Editing a nanobody against an L,D-transpeptidase domain

The starting design was a 120-residue nanobody that sat against loops and strands of an L,D-transpeptidase catalytic domain-containing protein from Gammaproteobacteria. All structures and binding changes described here were computed, not measured in the laboratory. Numbering is sequential along each chain rather than by an antibody scheme.

Target sequence: MKHKLIVVPFCLSAVACAPTDPSTMVVDDAGYTHYTMHYTMDNKGSSYFPEKRPATGRKVFIFDPKATAWAAYDAQGNRVKTGSASGGKDFCEDVGRPCRTVTGTFRVYSKKGEECTSSIYPIETNGGAKMPYCMHFNGGYSIHGAYEVPNYNASHGCVRVLPSAAKWLNENFVDVGTTVIVKPYN

Starting nanobody: QLQLVETGGGLVKPGGSLRLSCVVSGFTDDGDHLAWVRQAPGKELEWVSDIFLGNGNIYYADSVKGRFTISTDNAKNTLYLQMSSLKPEDTAVYYCARLRGGDGFKYDYWGQGTQVTVSS

Predicted structure:
Amino acid sequence: MKHKLIVVPFCLSAVACAPTDPSTMVVDDAGYTHYTMHYTMDNKGSSYFPEKRPATGRKVFIFDPKATAWAAYDAQGNRVKTGSASGGKDFCEDVGRPCRTVTGTFRVYSKKGEECTSSIYPIETNGGAKMPYCMHFNGGYSIHGAYEVPNYNASHGCVRVLPSAAKWLNENFVDVGTTVIVKPYN
Amino acid sequence: QLQLVETGGGLVKPGGSLRLSCVVSGFTDDGDHLAWVRQAPGKELEWVSDIFLGNGNIYYADSVKGRFTISTDNAKNTLYLQMSSLKPEDTAVYYCARLRGGDGFKYDYWGQGTQVTVSS
């Protein structure tokens, strides 16, 4: 937790749970505090990813699990945007095996809008969990919007990006055939 | 529609070798994994190894690294597990399974299993 707040029930007022910036913080219906950044795009990775890559004639999305960040490059190799991402974690206890995002170079083959859902999660209902703006690049592996995009790889394999980033990627950048590069974890 | 049939189990002495086969009938996708999963008497299922069909990436449990080798023969639609340096603790029923990856990992098709017994 970035704040030095005391873990006491008296954190009931805005002052006790004061945000770093009031315009960036909201409290949800269950009483949990969220930064409004998860509804906007950030620029994580902007000093990590190069501003230029070799031109390929094709748009490229890059996820780097070491940086927990993504970058979008146009067909001429110019960086268009970057942002936070969270990919598959090293080991999924509930499955009993490693669940890192598959690494390599792929092509987006399918996109869906806000209505996209998981075929697996929640386990209790054999799917139905929302994966807004999903962009599939190999089998069940996709890039999609998520509320939880921590600074570590936390998923069961898909690349989570912030909801505003997912919408922008899906509607303005990614087409079927866009290159997806998942960089090595090591 | 996907069917998985294991063969090759048997009784073997410690230090011995055995090769399991799993014949795959039906459709698979290059986004799938094919896996070996085992269950020793009175124990929970234990993941052993799998191969990602999209790029051939191979994964092993720590308990079998250096002793077991997973492979496929696409011409025969067969998954193999070459087991070497077998130990009594490798005694189990070995299952072939399809593992769907991506938004979560789930075994959705299982073979009937083949018994491997390692004893003096």

The binder's Asp50 formed a salt bridge with target Arg97, around which binder Trp47, Leu99 and Phe105 gathered. His33 in CDR1 and Phe52 in CDR2 met target Tyr141, while CDR3 made backbone hydrogen bonds with target Gly140, Gly157 and Cys158. Each variant was made from the best design so far, the incumbent, and compared with it.

The first variant combined G102I and D103A in CDR3. Gly102 had bonded to the backbone of target Gly157 and Cys158, and Asp103 had engaged target Ser118, Met131 and Gly140. With these edits, the predicted association deteriorated sharply. The binder could no longer be placed reliably, perhaps because of added bulk, a lost polar side chain, or both.

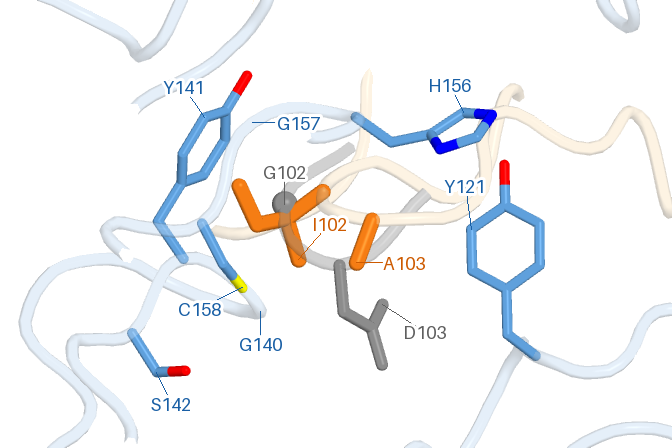
G102I and D103A near target Gly140, Gly157 and Cys158, with old side chains gray, new ones orange and target residues blue. Dashes in these pictures mark polar contacts in a single prediction; the text counts only contacts that most of the models share.

N57Q and K106R came next. Asn57 in CDR2 had grazed target Thr103, and Lys106 in CDR3 had rested on target Ile120. Modelled with the target, this variant was seemingly a stronger binder, and it became the incumbent. Both conservative replacements kept the same partners, so the contacts did not explain the gain.

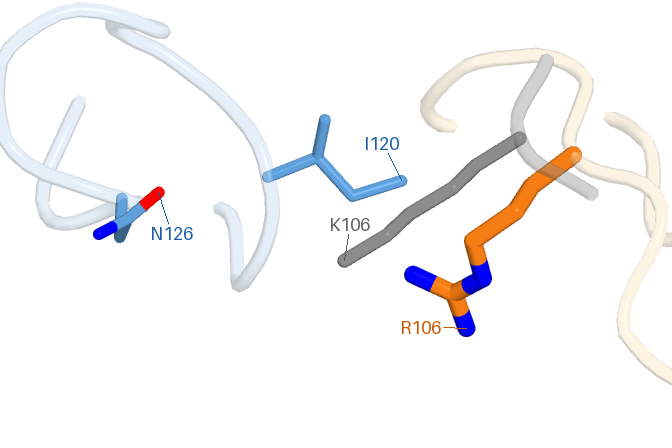
K106R beside target Ile120 and Asn126.

N55W and G102V replaced Asn55 in CDR2, which had hydrogen-bonded to the backbone of target Thr103, and Gly102, now lying lightly against target Gly140, Tyr141 and residues 156 to 158. The predicted binding call was a large loss, with no dependable placement. Branched valine may have fitted poorly where glycine had been, although the tryptophan could also have been responsible.

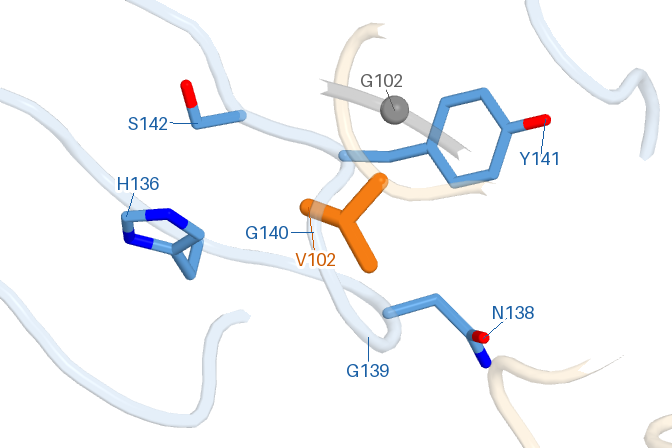
G102V laid onto the earlier design's pose, near target His136, Gly140 and Tyr141.

F105E changed only the CDR3 ring that had lain against target Val95, Arg97 and Cys99. With this edit, the modelled association seemed to weaken greatly, and no convincing complex emerged. Despite the nearby arginine's positive charge, this patch apparently needed a broad, largely nonpolar surface more than another carboxylate.

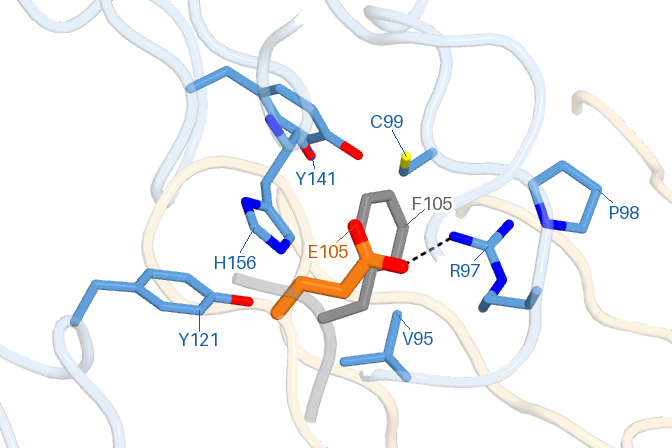
F105E among target Val95, Arg97, Cys99 and His156.

G31D and N55I altered two hydrogen-bonding positions: the backbone of Gly31 in CDR1 had bonded to target Asn138, and binder Asn55 to target Thr103. The modelled variant was seemingly a much weaker binder. The aspartate only brushed target Gly139 and the isoleucine target Asn138, while binder Phe52 and Leu99 parted from target Val102 and Arg97, respectively. These wider losses suggested that the binder had shifted.

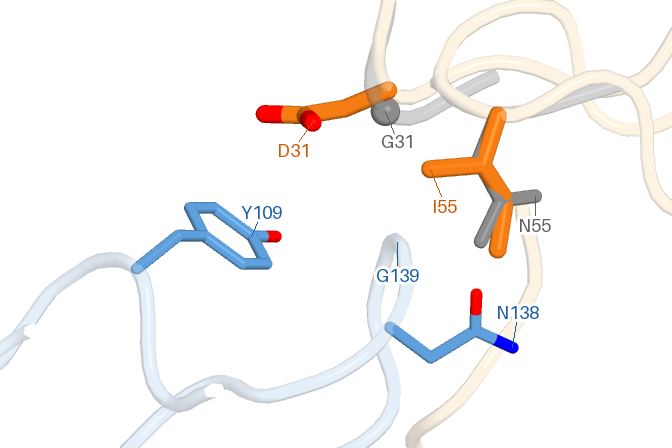
G31D and N55I near target Asn138 and Gly139, with the old binder laid onto the new pose.

H33Y was paired with G104F. Binder His33 had hydrogen-bonded to target Tyr141, and Gly104 in CDR3 had skimmed target Ile120, Tyr121 and His156. The computed binding call was essentially no change, and the incumbent stayed. Tyr33 kept the hydrogen bond and reached target Arg97, and Phe104 met target Ser119, Ile120 and Gly140. Binder Asp103, however, lost its bond to target Ser118, which may have offset the extra packing.

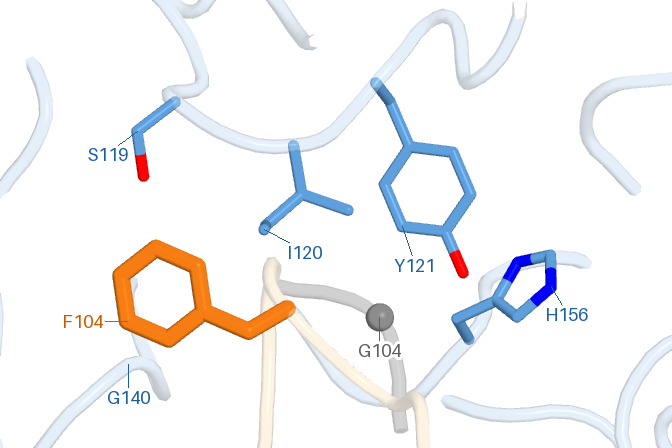
G104F beside target Ser119, Ile120 and Gly140.

D103T and G104V followed. Asp103 had hydrogen-bonded to target Ser118, Ser119 and Gly140 and touched Met131, while Gly104 had made only its glancing contacts. With this pair, the predicted association deteriorated markedly. Thr103 kept target Met131 and Gly140 and added Cys158, and Val104 engaged target Tyr121, but the serine bonds were gone. Losing the carboxylate, or restricting the loop with adjacent branched residues, probably outweighed the additions.

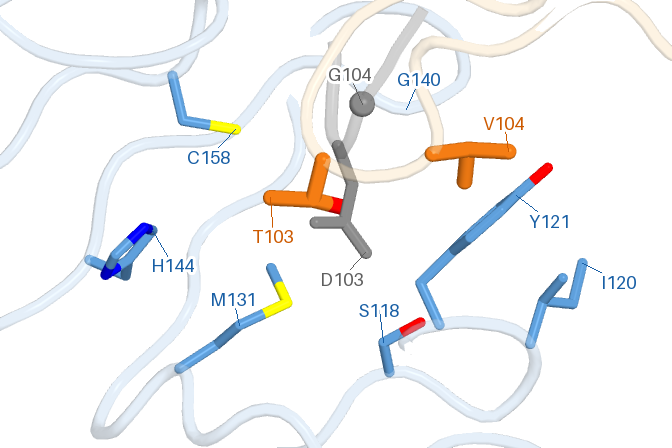
D103T and G104V near target Ser118, Tyr121, Met131 and Gly140.

H33Y returned alongside F52L. Binder His33 had its bond to target Tyr141, and Phe52 had leaned on target Val102, Phe106 and Asn138. In the modelled complex this variant seemed a stronger binder, and both edits were carried forward. Tyr33 retained the bond and pressed against target Arg97 and Tyr141, while Leu52 kept only target Val102. Binder Asp103 settled against target Gly140, although binder Gly31 and Asn55 lost their hydrogen bonds. The larger ring and smaller leucine may have suited each other, but neither edit was tested alone.

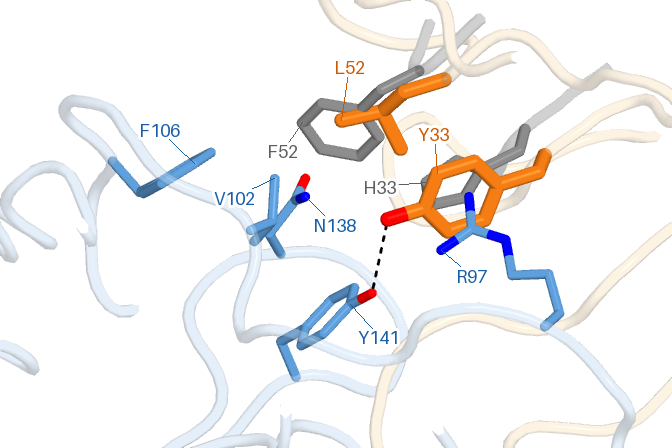
H33Y and F52L among target Arg97, Val102, Phe106 and Tyr141.

G31I replaced a glycine that now lay just within reach of target Asn138, Gly139 and Tyr141. The predicted binding call was a loss. Ile31 found no lasting partner, and binder Asp103 lost packing with target Ser118 and Gly140. The side chain seemed to disturb the binder's seating without offering anything in return.

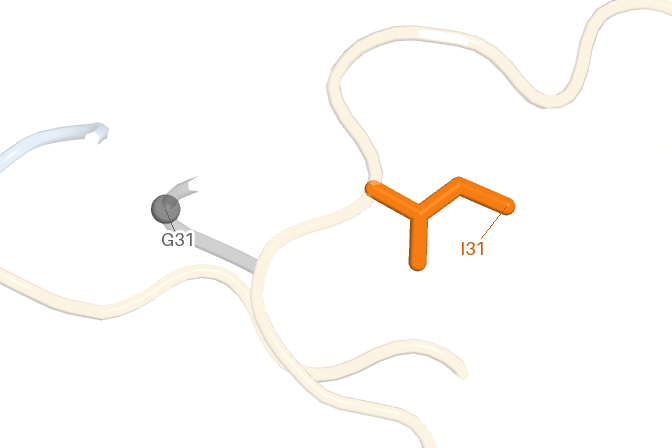
G31I with the old binder laid onto the new pose and no target residue close enough to draw.

G101H and R106W both lay in CDR3, where Gly101 had grazed target Gly140 and Tyr141, and Arg106 had rested on target Ile120 and Ile123. With these edits, the computed association seemed to deteriorate severely. His101 bonded to the backbone of target Gly140 and His156, and Trp106 kept target Ile120. Yet binder Asp103 lost its own backbone bond to target Gly140, and binder Tyr33 lost its packing, suggesting that new contacts had displaced more useful ones.

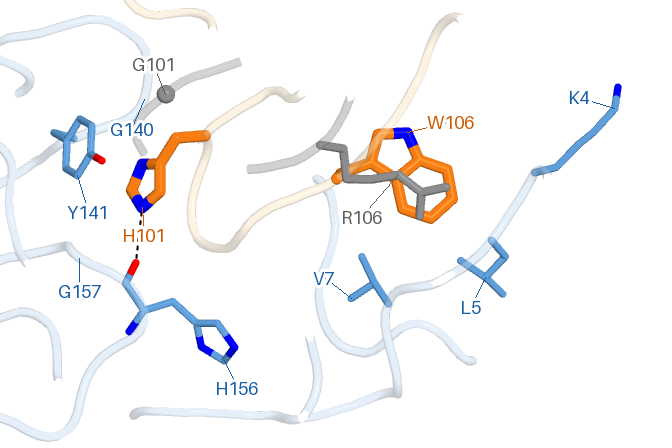
G101H and R106W with target Leu5, Gly140, Tyr141 and His156.

D50N and Y59G changed two CDR2 partners of target Arg97: Asp50 had supplied the salt bridge, and Tyr59 had lain against the arginine. As modelled, the variant was seemingly a far weaker binder, and its position on the target was uncertain. Removing a complementary charge and an aromatic surface together probably left the arginine poorly held.

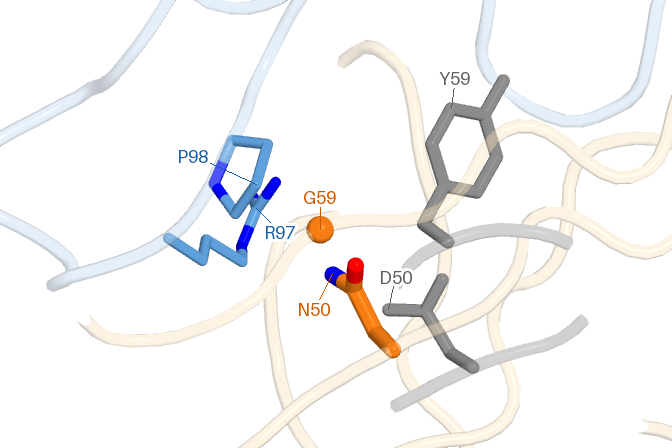
D50N and Y59G beside target Arg97 and Pro98.

L99S and G104A replaced binder Leu99, another neighbour of target Arg97, and Gly104, which had lightly touched target Ile120 and Tyr121. The predicted binding call was a large loss, without a trustworthy pose. Since a variant with phenylalanine at 104 had been tolerated, loss of the nonpolar leucine was the likelier cause, though it was not isolated.

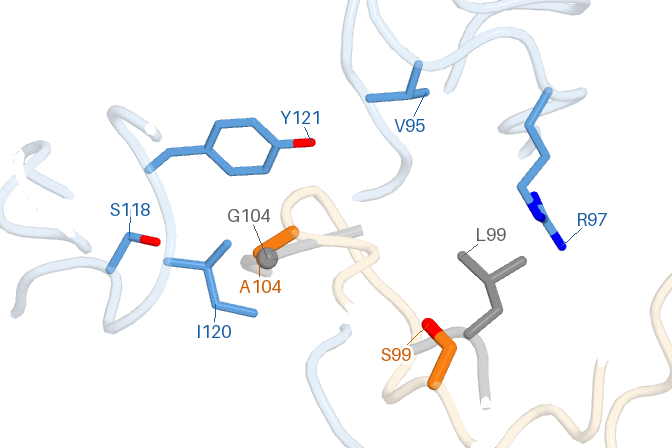
L99S and G104A near target Arg97, Ile120 and Tyr121.

F105W enlarged binder Phe105, which by now contacted target Val95, Arg97, Cys99 and His156 and bonded through its backbone to target Tyr121. With this edit, the predicted association improved, and the variant became the incumbent. Trp105 kept the packing partners and hydrogen-bonded to the backbone of target His156. Binder Asp103 gained bonds to target Ser118 and His136, although binder Tyr33 and Leu99 lost packing. The indole probably suited the site because it preserved an aromatic face while adding a hydrogen-bond donor.

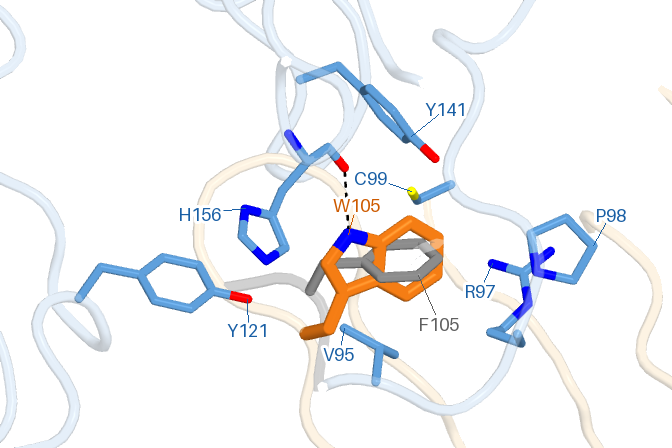
F105W among target Val95, Arg97, Cys99 and His156.

G101M and G102W replaced adjacent CDR3 glycines. Both had skimmed target Gly140 and Tyr141, and Gly102 also target residues 156 to 158. The modelled variant was seemingly a weaker binder. Both new side chains met target Gly140, and binder Leu99 regained target Arg97, but binder Asp103 lost its bond to target His136. The loop could accommodate bulk, apparently at some cost to its fit.

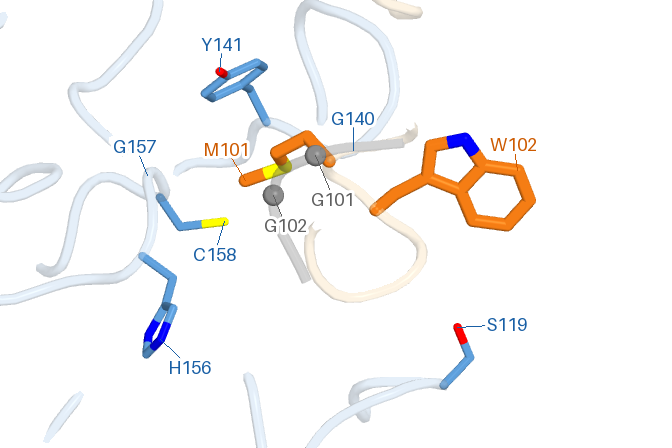
G101M and G102W near target Gly140, Tyr141 and Gly157, with the old binder laid onto the new pose.

D103R reversed the charge of binder Asp103, which had hydrogen-bonded to target Ser118, His136 and Gly140 and rested against Met131. The computed binding call was a loss. Arg103 kept target Met131 and the backbone bond to Gly140 but neither of the other bonds, suggesting that a short acidic side chain fitted better than a long basic one.

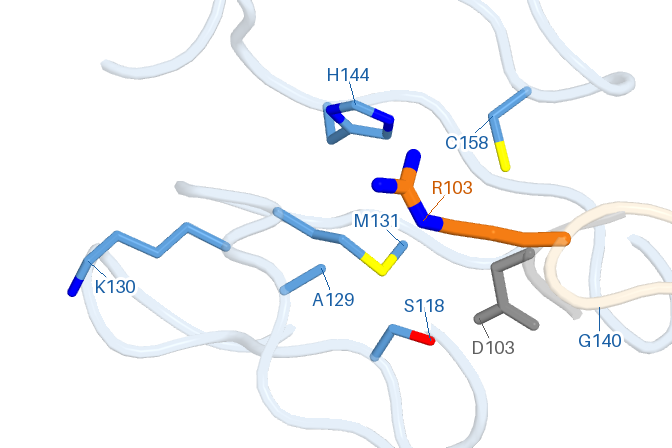
D103R near target Ser118, Met131 and Gly140.

The best design overall therefore carried H33Y, F52L, N57Q, F105W and K106R. It was predicted to bind far better than the start, and its interface was modelled with confidence.

Final nanobody: QLQLVETGGGLVKPGGSLRLSCVVSGFTDDGDYLAWVRQAPGKELEWVSDILLGNGQIYYADSVKGRFTISTDNAKNTLYLQMSSLKPEDTAVYYCARLRGGDGWRYDYWGQGTQVTVSS

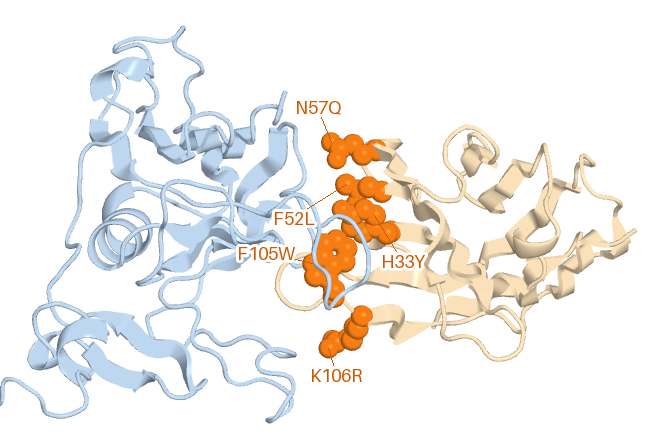
The whole final complex, with the target pale blue, the binder pale orange and side chains that differ from the start as orange spheres.

The predictions favored a binder that surrounded target Arg97 and Pro98, with acidic Asp50 for the salt bridge and aromatic Trp47, Tyr59 and Trp105 for packing. Single edits gave the clearest support to tryptophan at binder position 105, aspartate at 103 and glycine at 31. Paired edits supported Tyr33 against target Tyr141, Leu52 against target Val102, Arg106 against target Ile120, and Gln57, which finally hydrogen-bonded to target Thr103.

The predictions disfavored an acid at binder position 105, a long basic residue at 103 and bulk at 31. On the less direct evidence of paired edits, they also disfavored replacing binder Gly101, Gly102 or Asn55, or stripping away Asp50, Tyr59 or Leu99. Added contacts tended not to help predicted binding when they came at the expense of the hydrogen bonds made by binder Asp103.